Engineer: The target is a ClbS/DfsB family four-helix bundle protein from Spirochaetota.

Target sequence: MPRPVNKAELLAFGDENLAKLLVFIEGLPKEFQVRSYENNELNDRDKTIADVICHLHEWHVMLKSWYKIGMSGKMPAIPAEDVTWSTLPILNHRIYDKYQGTTMPVAIKLLKKSHQDMLELIQKHSDDDLFTKKKYAWTGTTSLGAYLISATSSHYDWALKTIKPLKKLAK

Starting minibinder: LEWLKDPEQPHPTTTKQLKEALAWLKKRNKGGAHDEAIKFLEEYISLREKGIEVEEVKIYLDDGDLIVIFSSGAVLEMDVSDNN

The predicted pose of the binder on its target:
Amino acid sequence: MPRPVNKAELLAFGDENLAKLLVFIEGLPKEFQVRSYENNELNDRDKTIADVICHLHEWHVMLKSWYKIGMSGKMPAIPAEDVTWSTLPILNHRIYDKYQGTTMPVAIKLLKKSHQDMLELIQKHSDDDLFTKKKYAWTGTTSLGAYLISATSSHYDWALKTIKPLKKLAK
Amino acid sequence: LEWLKDPEQPHPTTTKQLKEALAWLKKRNKGGAHDEAIKFLEEYISLREKGIEVEEVKIYLDDGDLIVIFSSGAVLEMDVSDNN
């Protein structure tokens, strides 16, 4: 899928990929929407589709926190206080643990709300704010837009690709 | 490195490929322009070789960015262009 290169695409591709993901999930038999999958049928961490949805949601929550801290003039710990990008499994296992017990309807409600938070964040900024590298110290050598792509359109595409093979099991 | 320019690689990037990319970036590291990417690759490769859990990655170049796609869906972008 093409990566967004401006504000309009960042907004549009986020909405498009979220819609594709949610339509696909809704089209599965209801038993498959709540099933606990085994043997890395989703991935080597998540057991349910709700786990995948909550993973997407928490990454929005984290980005929102990084943004708040970073725009205040401080340096957020990215991706987390005690985690580097090389030790990412530590963080993703914590996210998995955090949302255990969350039902599919609740997970979807959380994701839809935090997606709107991402859209509101994007709307506050110009193309230049979003896509000029090194404009903000907290984004390192890249742009605010790169972080937003990662949390929205790119992440939803990943989620859809993770879930799509489950349709073969529904046969 | 032709593989490094391909955004649609079918397999995770191997340790050998990661080391090739690291060497390529070091050789071209004028004024520290690649320091962030080099630091990531050095740490990641070191952890993998020590047997410490890391996520599988695909890496590629896109118009002066090193793109790192983690198997969990996270994407990291790091500038590797000259800052001219």
């Amino acid at each position: 899928m093409p990566r967004p290169v401006n504000k309009a695409e960042l907004l549009a591709f986020g909405d498009e990929n979220l819609a594709k993901l949610l339509v696909f999930i809704e089209g599965l038999p209801k038993e498959f929407q709540v099933r606990s999958y085994e043997n890395n049928e989703l991935n080597d961490r998540d057991k349910t589709i709700a786990d995948v949805i909550c993973h997407l949601h928490e990454w929005h929550v984290m980005l929102k926190s990084w943004y708040k801290i970073g725009m205040s003039g401080k340096m957020p710990a990215i991706p987390a206080e005690d985690v580097t990008w090389s030790t990412l499994p530590i963080l993703n296992h914590r996210i998995y643990d955090k949302y255990q017990g969350t039902t599919m309807p609740v997970a979807i409600k959380l994701l839809k709300k935090s997606h709107q938070d991402m859209l509101e964040l994007i709307q506050k900024h110009s193309d230049d704010d979003l896509f000029t590298k090194k404009k903000y110290a907290w984004t390192g050598t890249t742009s605010l837009g790169a972080y937003l792509i990662s949390a929205t359109s790119s992440h939803y595409d990943w989620a859809l690709k993770t879930i799509k093979p489950l349709k073969k099991l529904a046969k | 490195l032709e593989w490094l320019k391909d955004p649609e690689q079918p397999h995770p990037t191997t340790t050998k490929q990661l080391k090739e990319a690291l060497a390529w970036l070091k050789k071209r590291n004028k004024g520290g322009a690649h320091d962030e990417a080099i630091k990531f690759l050095e740490e990641y490769i070191s952890l993998r070789e020590k047997g410490i859990e890391v996520e599988e990655v695909k890496i590629y170049l896109d118009d002066g960015d090193l793109i790192v796609i983690f198997s969990s869906g996270a994407v990291l972008e790091m500038d590797v262009s000259d800052n001219n």

Analyst: Every structure and binding outcome here is a computed prediction, not a measurement.

Engineer: Is F40L+E43K+G64P something I'd regret ordering, binding-wise?

Analyst: Probably; predicted binding gets far worse. In the starting binder's second helix, F40 rests against target W85, while E43 hydrogen-bonds to target T84 and touches S86. Loop residue G64 only grazes target K133. The candidate shrinks a hydrophobic side chain, reverses a charge and stiffens a loop all at once. It has no reliable bound arrangement, so I can't separate those effects.

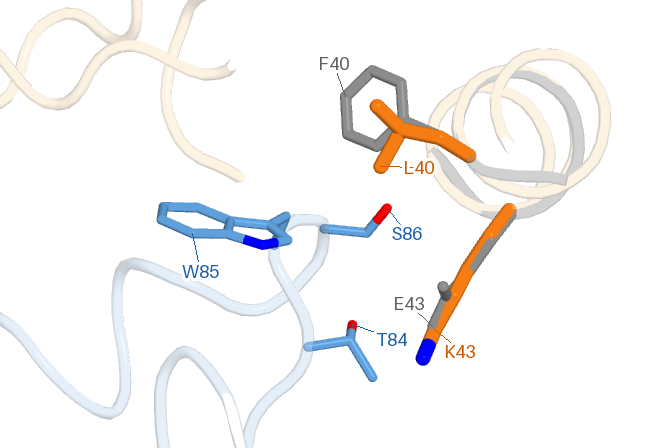
Binder replacements E43K and F40L, laid onto the baseline's pose beside target T84, W85 and S86, with old side chains gray, new ones orange and target residues blue. Each close-up shows one of several predicted models, with close polar atoms joined by dashes; the description keeps to bonds found in a majority of the models.

Engineer: Would E36K+E55N+L76F likely compromise the binder's hold on the target?

Analyst: Yes, the predicted hold is far weaker, and the binder's placement becomes uncertain. Binder E36, in the second helix, hydrogen-bonds to target T141. Loop residue E55 lies against target L88 and P89 and hydrogen-bonds to N92. Binder L76, in the third strand, meets target W85. Lysine cannot accept a hydrogen bond as glutamate does, asparagine has less reach, and phenylalanine needs more room. Any of these could contribute.

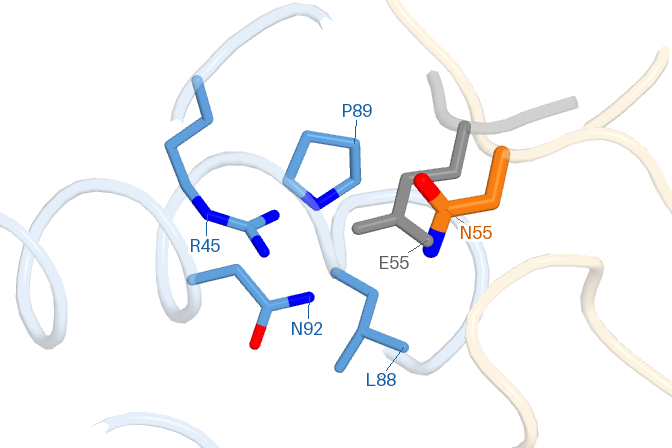
Binder replacement E55N with target R45, L88, P89 and N92.

Engineer: Where does E53Y+E55Q+S72D land relative to the baseline?

Analyst: Below it in predicted binding. All three are binder loop positions. Y53 touches target P89, as E53 does. Q55 keeps target P89 but loses L88 and the hydrogen bond to N92. D72 still bonds to target N92 and gains a salt bridge with R45, but the backbone hydrogen bonds from S72 to target H55 and H155 disappear. The new charge pair apparently doesn't repay the combined losses.

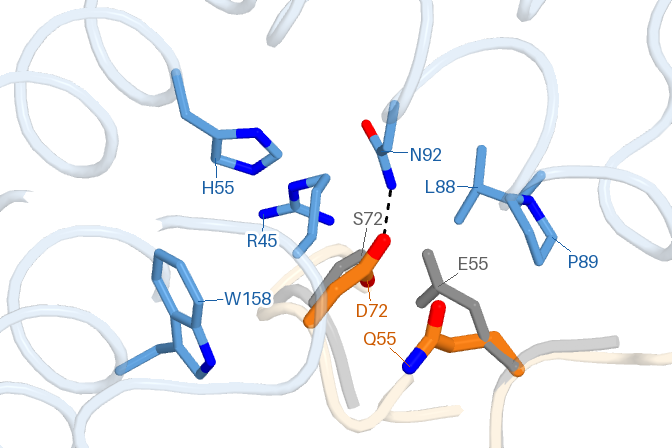
Binder replacements S72D and E55Q with target R45, H55, L88, P89 and N92.

Engineer: If E55N+D79P were made, would binding suffer?

Analyst: Yes, it is predicted to suffer badly. Binder D79, in the third strand, forms salt bridges with target K133 and K134 and a backbone hydrogen bond to T141. Proline has neither the charge nor a backbone NH, and only touches target T141. Binder N55 keeps target P89 but loses L88 and N92. Binder E53 also ends up near the similarly negative target D44. Two separate patches weaken, so neither replacement takes all the blame.

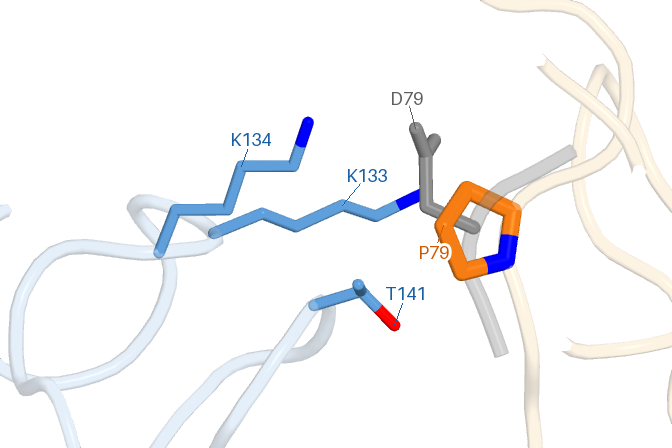
Binder replacement D79P with target K133, K134 and T141.

Engineer: Would I regret ordering A21L+S72G?

Analyst: No, predicted binding improves, so this becomes the baseline. Binder position 21, in the first helix, makes no lasting target contact with either side chain. G72 keeps the backbone hydrogen bond to target H55 but gives up the bonds to H155 and N92. Elsewhere, binder F40 gains a backbone hydrogen bond to target S86, while binder D79 loses target K134. Those contacts don't explain the gain. Glycine may ease the turn, or leucine may stabilize the helix, but neither is tested alone.

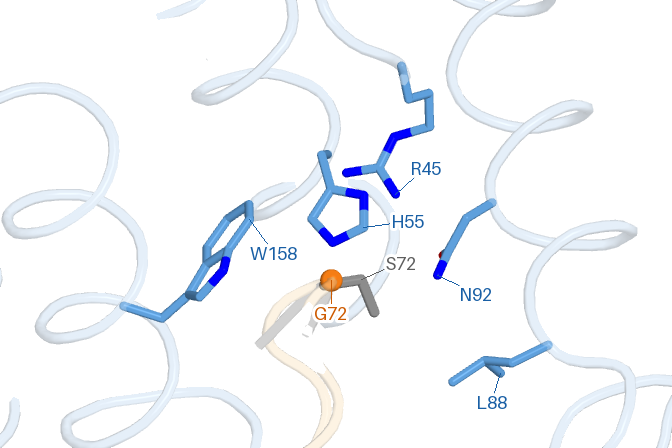
Binder replacement S72G with target R45, H55, N92 and W158.

Engineer: Would E53Y+V54T+D65N loosen the hold?

Analyst: Unlikely; the predicted hold stays about the same. Binder Y53 still touches target P89 and adds a hydrogen bond to D44. Next along the binder loop, V54 only brushes target S86 and P89, whereas threonine's hydroxyl bonds to the S86 backbone. In the binder's second strand, N65 turns a salt bridge with target K133 into a hydrogen bond, and binder I67 now meets target R3. The new hydrogen bonds may just replace bonds to water. The baseline stays.

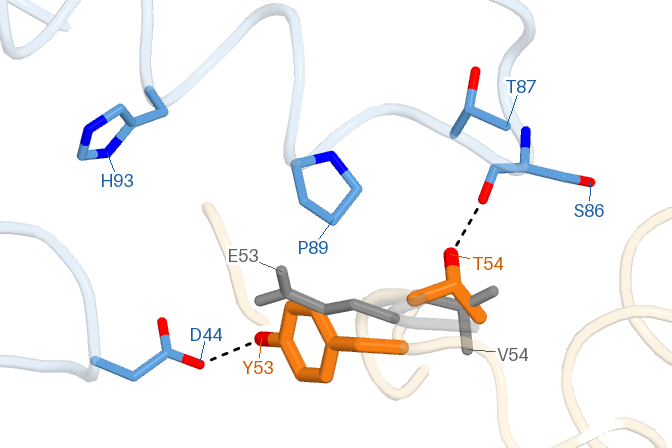
Binder replacements E53Y and V54T with target D44, S86 and P89.

Engineer: How does L47W+E77K compare with the baseline?

Analyst: It falls below it in the predictions. Binder E77, in the third strand, forms a salt bridge with target R3. K77 still touches target A146, but sets a positive charge beside that arginine, a plausible penalty. In the binder's second helix, L47 lies against target S86, while the bulkier W47 meets T87 instead. Binder F40 also loses its backbone bond to target S86, so the charge reversal may not be the whole story.

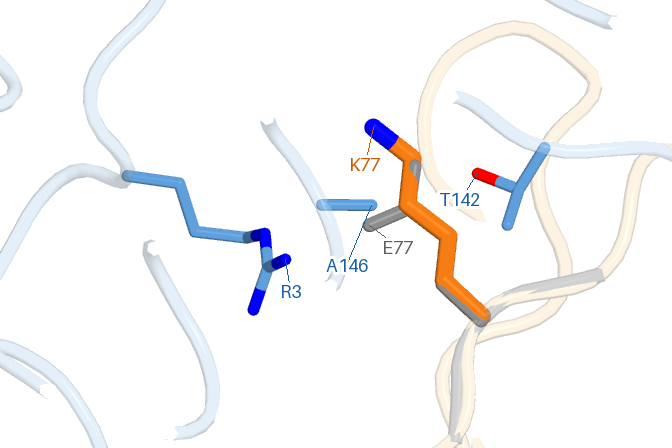
Binder replacement E77K with target R3, T142 and A146.

Engineer: Would binding suffer with Q9P+G31N+E53Y?

Analyst: No, it is predicted to improve, and all three carry forward into the new baseline. Binder loop positions 9 and 31 have no persistent target contact before or after. Binder E53 touches target P89, while Y53 also lies against N43 and hydrogen-bonds to the backbone of E41. Binder G72 gains a backbone bond to target R45. Tyrosine's broad ring and hydroxyl seem to suit this patch, but E53Y also appears in a worse candidate and an unchanged one, so its companions may matter.

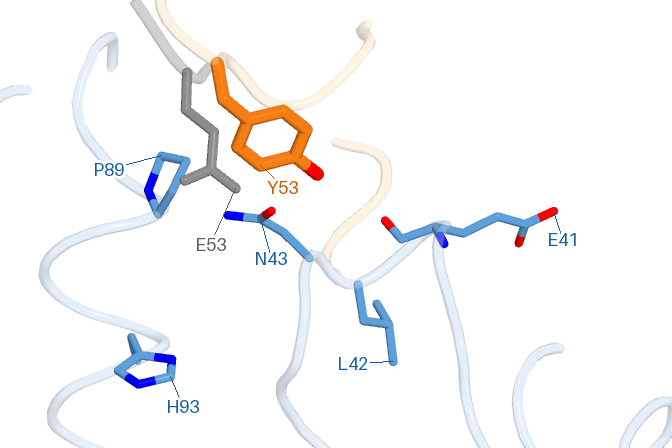
Binder replacement E53Y with target E41, N43 and P89.

Engineer: Is Y44A+F70R+L76F an order I'd regret?

Analyst: Probably; predicted binding is far worse, with no dependable model of the complex. In the baseline, helix residue Y44 rests on target S86 and makes a backbone hydrogen bond to it. Binder F70, in the second strand, covers target W85 and L88, and binder L76 also meets W85. Alanine removes a ring, arginine brings charge to a hydrophobic patch, and phenylalanine may crowd it. These changes could also disturb the binder's own fold.

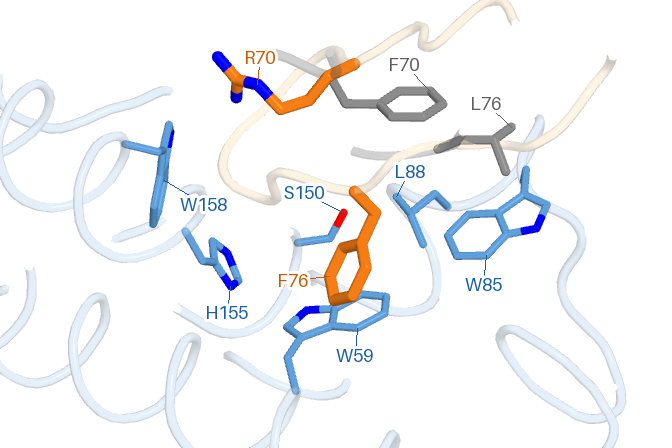
Binder replacements F70R and L76F with target W59, W85 and L88.

Engineer: Would S71T+G73N compromise the hold?

Analyst: Yes, the predicted hold is far weaker. In the binder loop, T71 keeps the backbone hydrogen bond that S71 makes to target W158. Binder G73, at the start of the third strand, hardly reaches target H155 and W158. N73 presses against both and against H55, and hydrogen-bonds with the histidines. The added contacts don't explain the drop. My inference is strain, since glycine allows backbone angles that other residues find costly, and branched threonine may restrict the turn further.

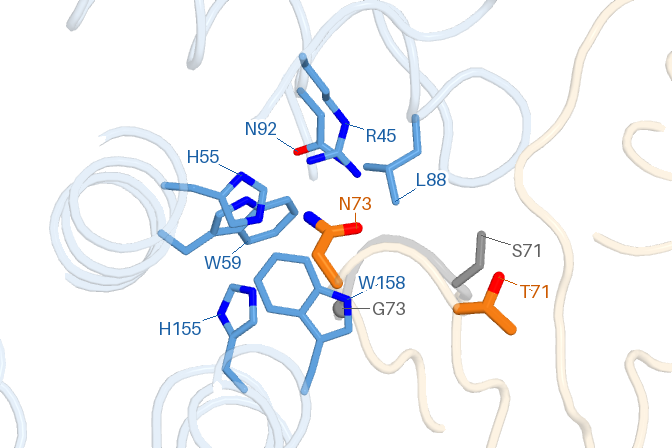
Binder replacements G73N and S71T with target H55, H155 and W158.

Engineer: Where does E55K+F70H+N84V land against the baseline?

Analyst: Far below it in predicted binding, with no trustworthy docked position. Binder E55 now has a salt bridge with target R45, alongside its contacts with L88, P89 and N92, and lysine would be expected to repel that arginine. Binder H70 offers target W85 and L88 a smaller, more polar ring than phenylalanine. At the binder's C-terminus, N84 hydrogen-bonds to target K134, which valine's side chain cannot do. All are plausible costs.

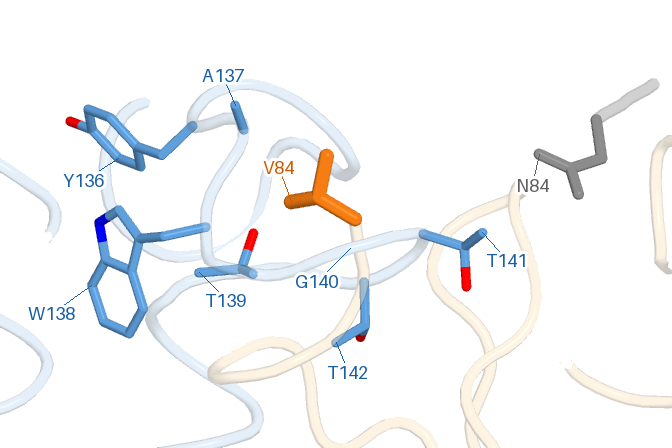
Binder replacement N84V, laid onto the baseline's pose, with target residues Y136 through T142.

Engineer: If L61I+D65N were made, would binding suffer?

Analyst: No, it is predicted to hold about steady. Binder position 61, in the first strand, has no consistent target contact either way. Binder N65 again trades the salt bridge with target K133 for a hydrogen bond. Binder D79 regains its salt bridge with target K134, while binder F40 loses its backbone bond to target S86. These shifts seem to be small or to cancel, and the baseline stays.

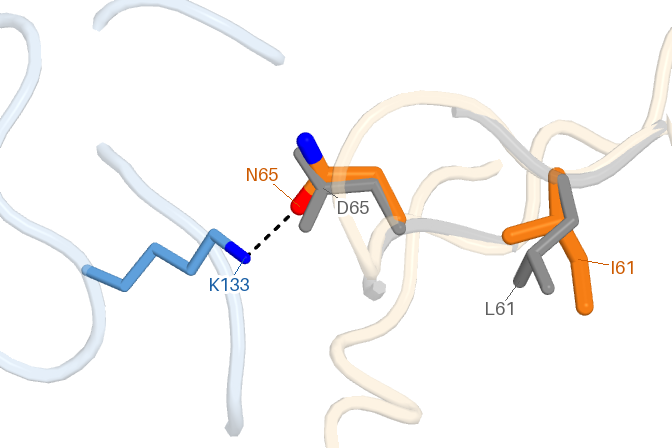
Binder replacements D65N and L61I with target K133.

Engineer: Would I regret ordering D65P+F70W+A74M?

Analyst: Probably; predicted binding drops a long way. Binder P65 loses the salt bridge and scarcely reaches target K133. Binder W70 keeps target W85 and L88 and adds a hydrogen bond to the W85 backbone. In the third strand, binder A74 touches target W59, while M74 also extends to W85 and L88. Binder E77 gains a hydrogen bond to target T142, and binder D79 a salt bridge with target K134. These gains leave the drop unexplained. Two larger side chains may overfill the patch, or proline may distort the second strand.

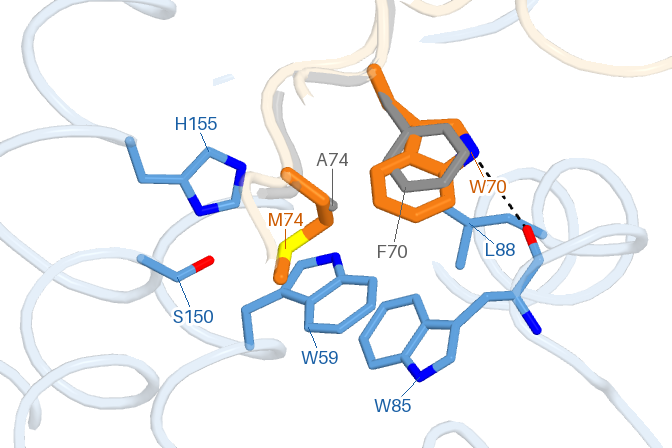
Binder replacements A74M and F70W with target W59, W85 and L88.

Engineer: Would E8N+D65N weaken the hold?

Analyst: Unlikely; the predicted hold is about the same, so the baseline stands. Binder loop residue E8 only skims target M1, and N8 loses even that. Binder N65 once more hydrogen-bonds to target K133. Every candidate containing D65N comes out level, which suggests that a neutral hydrogen-bond acceptor is enough there.

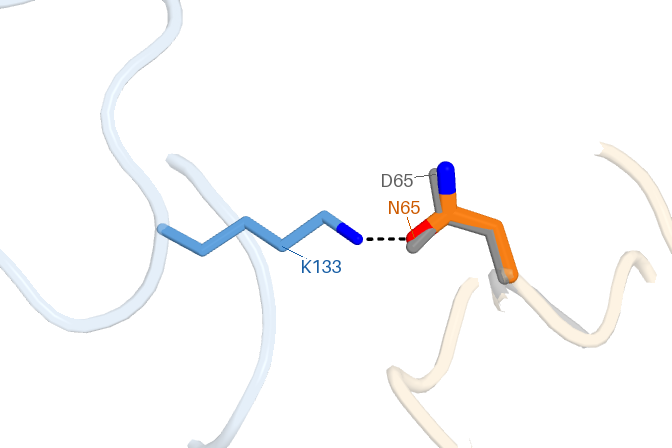
Binder replacement D65N with target K133.

Engineer: Where does F40L+V54N+V75S land?

Analyst: On par with the baseline in predicted binding, so it isn't carried forward. Binder L40 keeps both the contact with target W85 and the backbone bond to S86. Binder N54, like valine, only brushes target S86 and P89. In the third strand, binder S75 preserves the hydrogen bond to target S150, which comes from the binder's backbone and so needs no particular side chain. Binder I67 also picks up target R3. Leucine's being tolerated here suggests that the earlier F40L+E43K+G64P setback owes more to the other replacements.

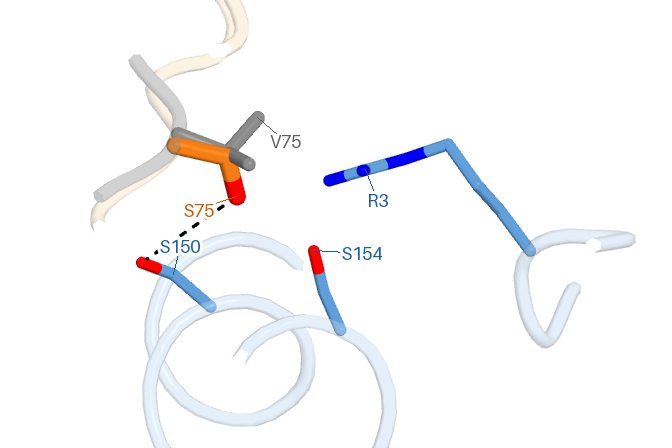
Binder replacement V75S with target R3, S150 and S154.

Engineer: Which design is best overall?

Analyst: The one carrying Q9P+A21L+G31N+E53Y+S72G. It is predicted to bind better than the starting design, with a confidently modelled interface.

Its sequence: LEWLKDPEPPHPTTTKQLKELLAWLKKRNKNGAHDEAIKFLEEYISLREKGIYVEEVKIYLDDGDLIVIFSGGAVLEMDVSDNN

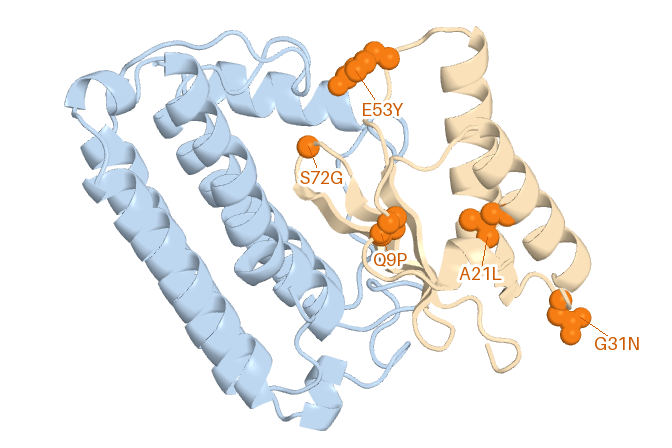
The whole final complex, with the target pale blue, the binder pale orange and side chains that differ from the start as orange spheres.

Engineer: What does this target want from a binder?

Analyst: The predictions favor moderately sized hydrophobic side chains around target W59, W85 and L88: binder F70, A74 and L76, with phenylalanine or leucine at 40. Binder E43, Y44 and L47 cover target T84 and S86, and Y53 spans target E41, N43 and P89. They also favor a compact turn at binder S71, G72 and G73, whose backbone bonds to target W158 and R45.

Around these, the favored design sets acids against the target's positive charges: binder E55 with R45, E77 with R3 and D79 with K133. Binder E36 hydrogen-bonds to target T141, and binder N84 to target K134. Binder position 65 accepts aspartate or asparagine, while 54 and 75 tolerate small polar residues.

The predictions argue against lysine in place of the interface glutamates, proline at binder strand positions 65 or 79, extra bulk in the turn, and larger or more polar replacements for F70, A74 and L76. These warnings come from combined replacements, so each individual cause remains an inference.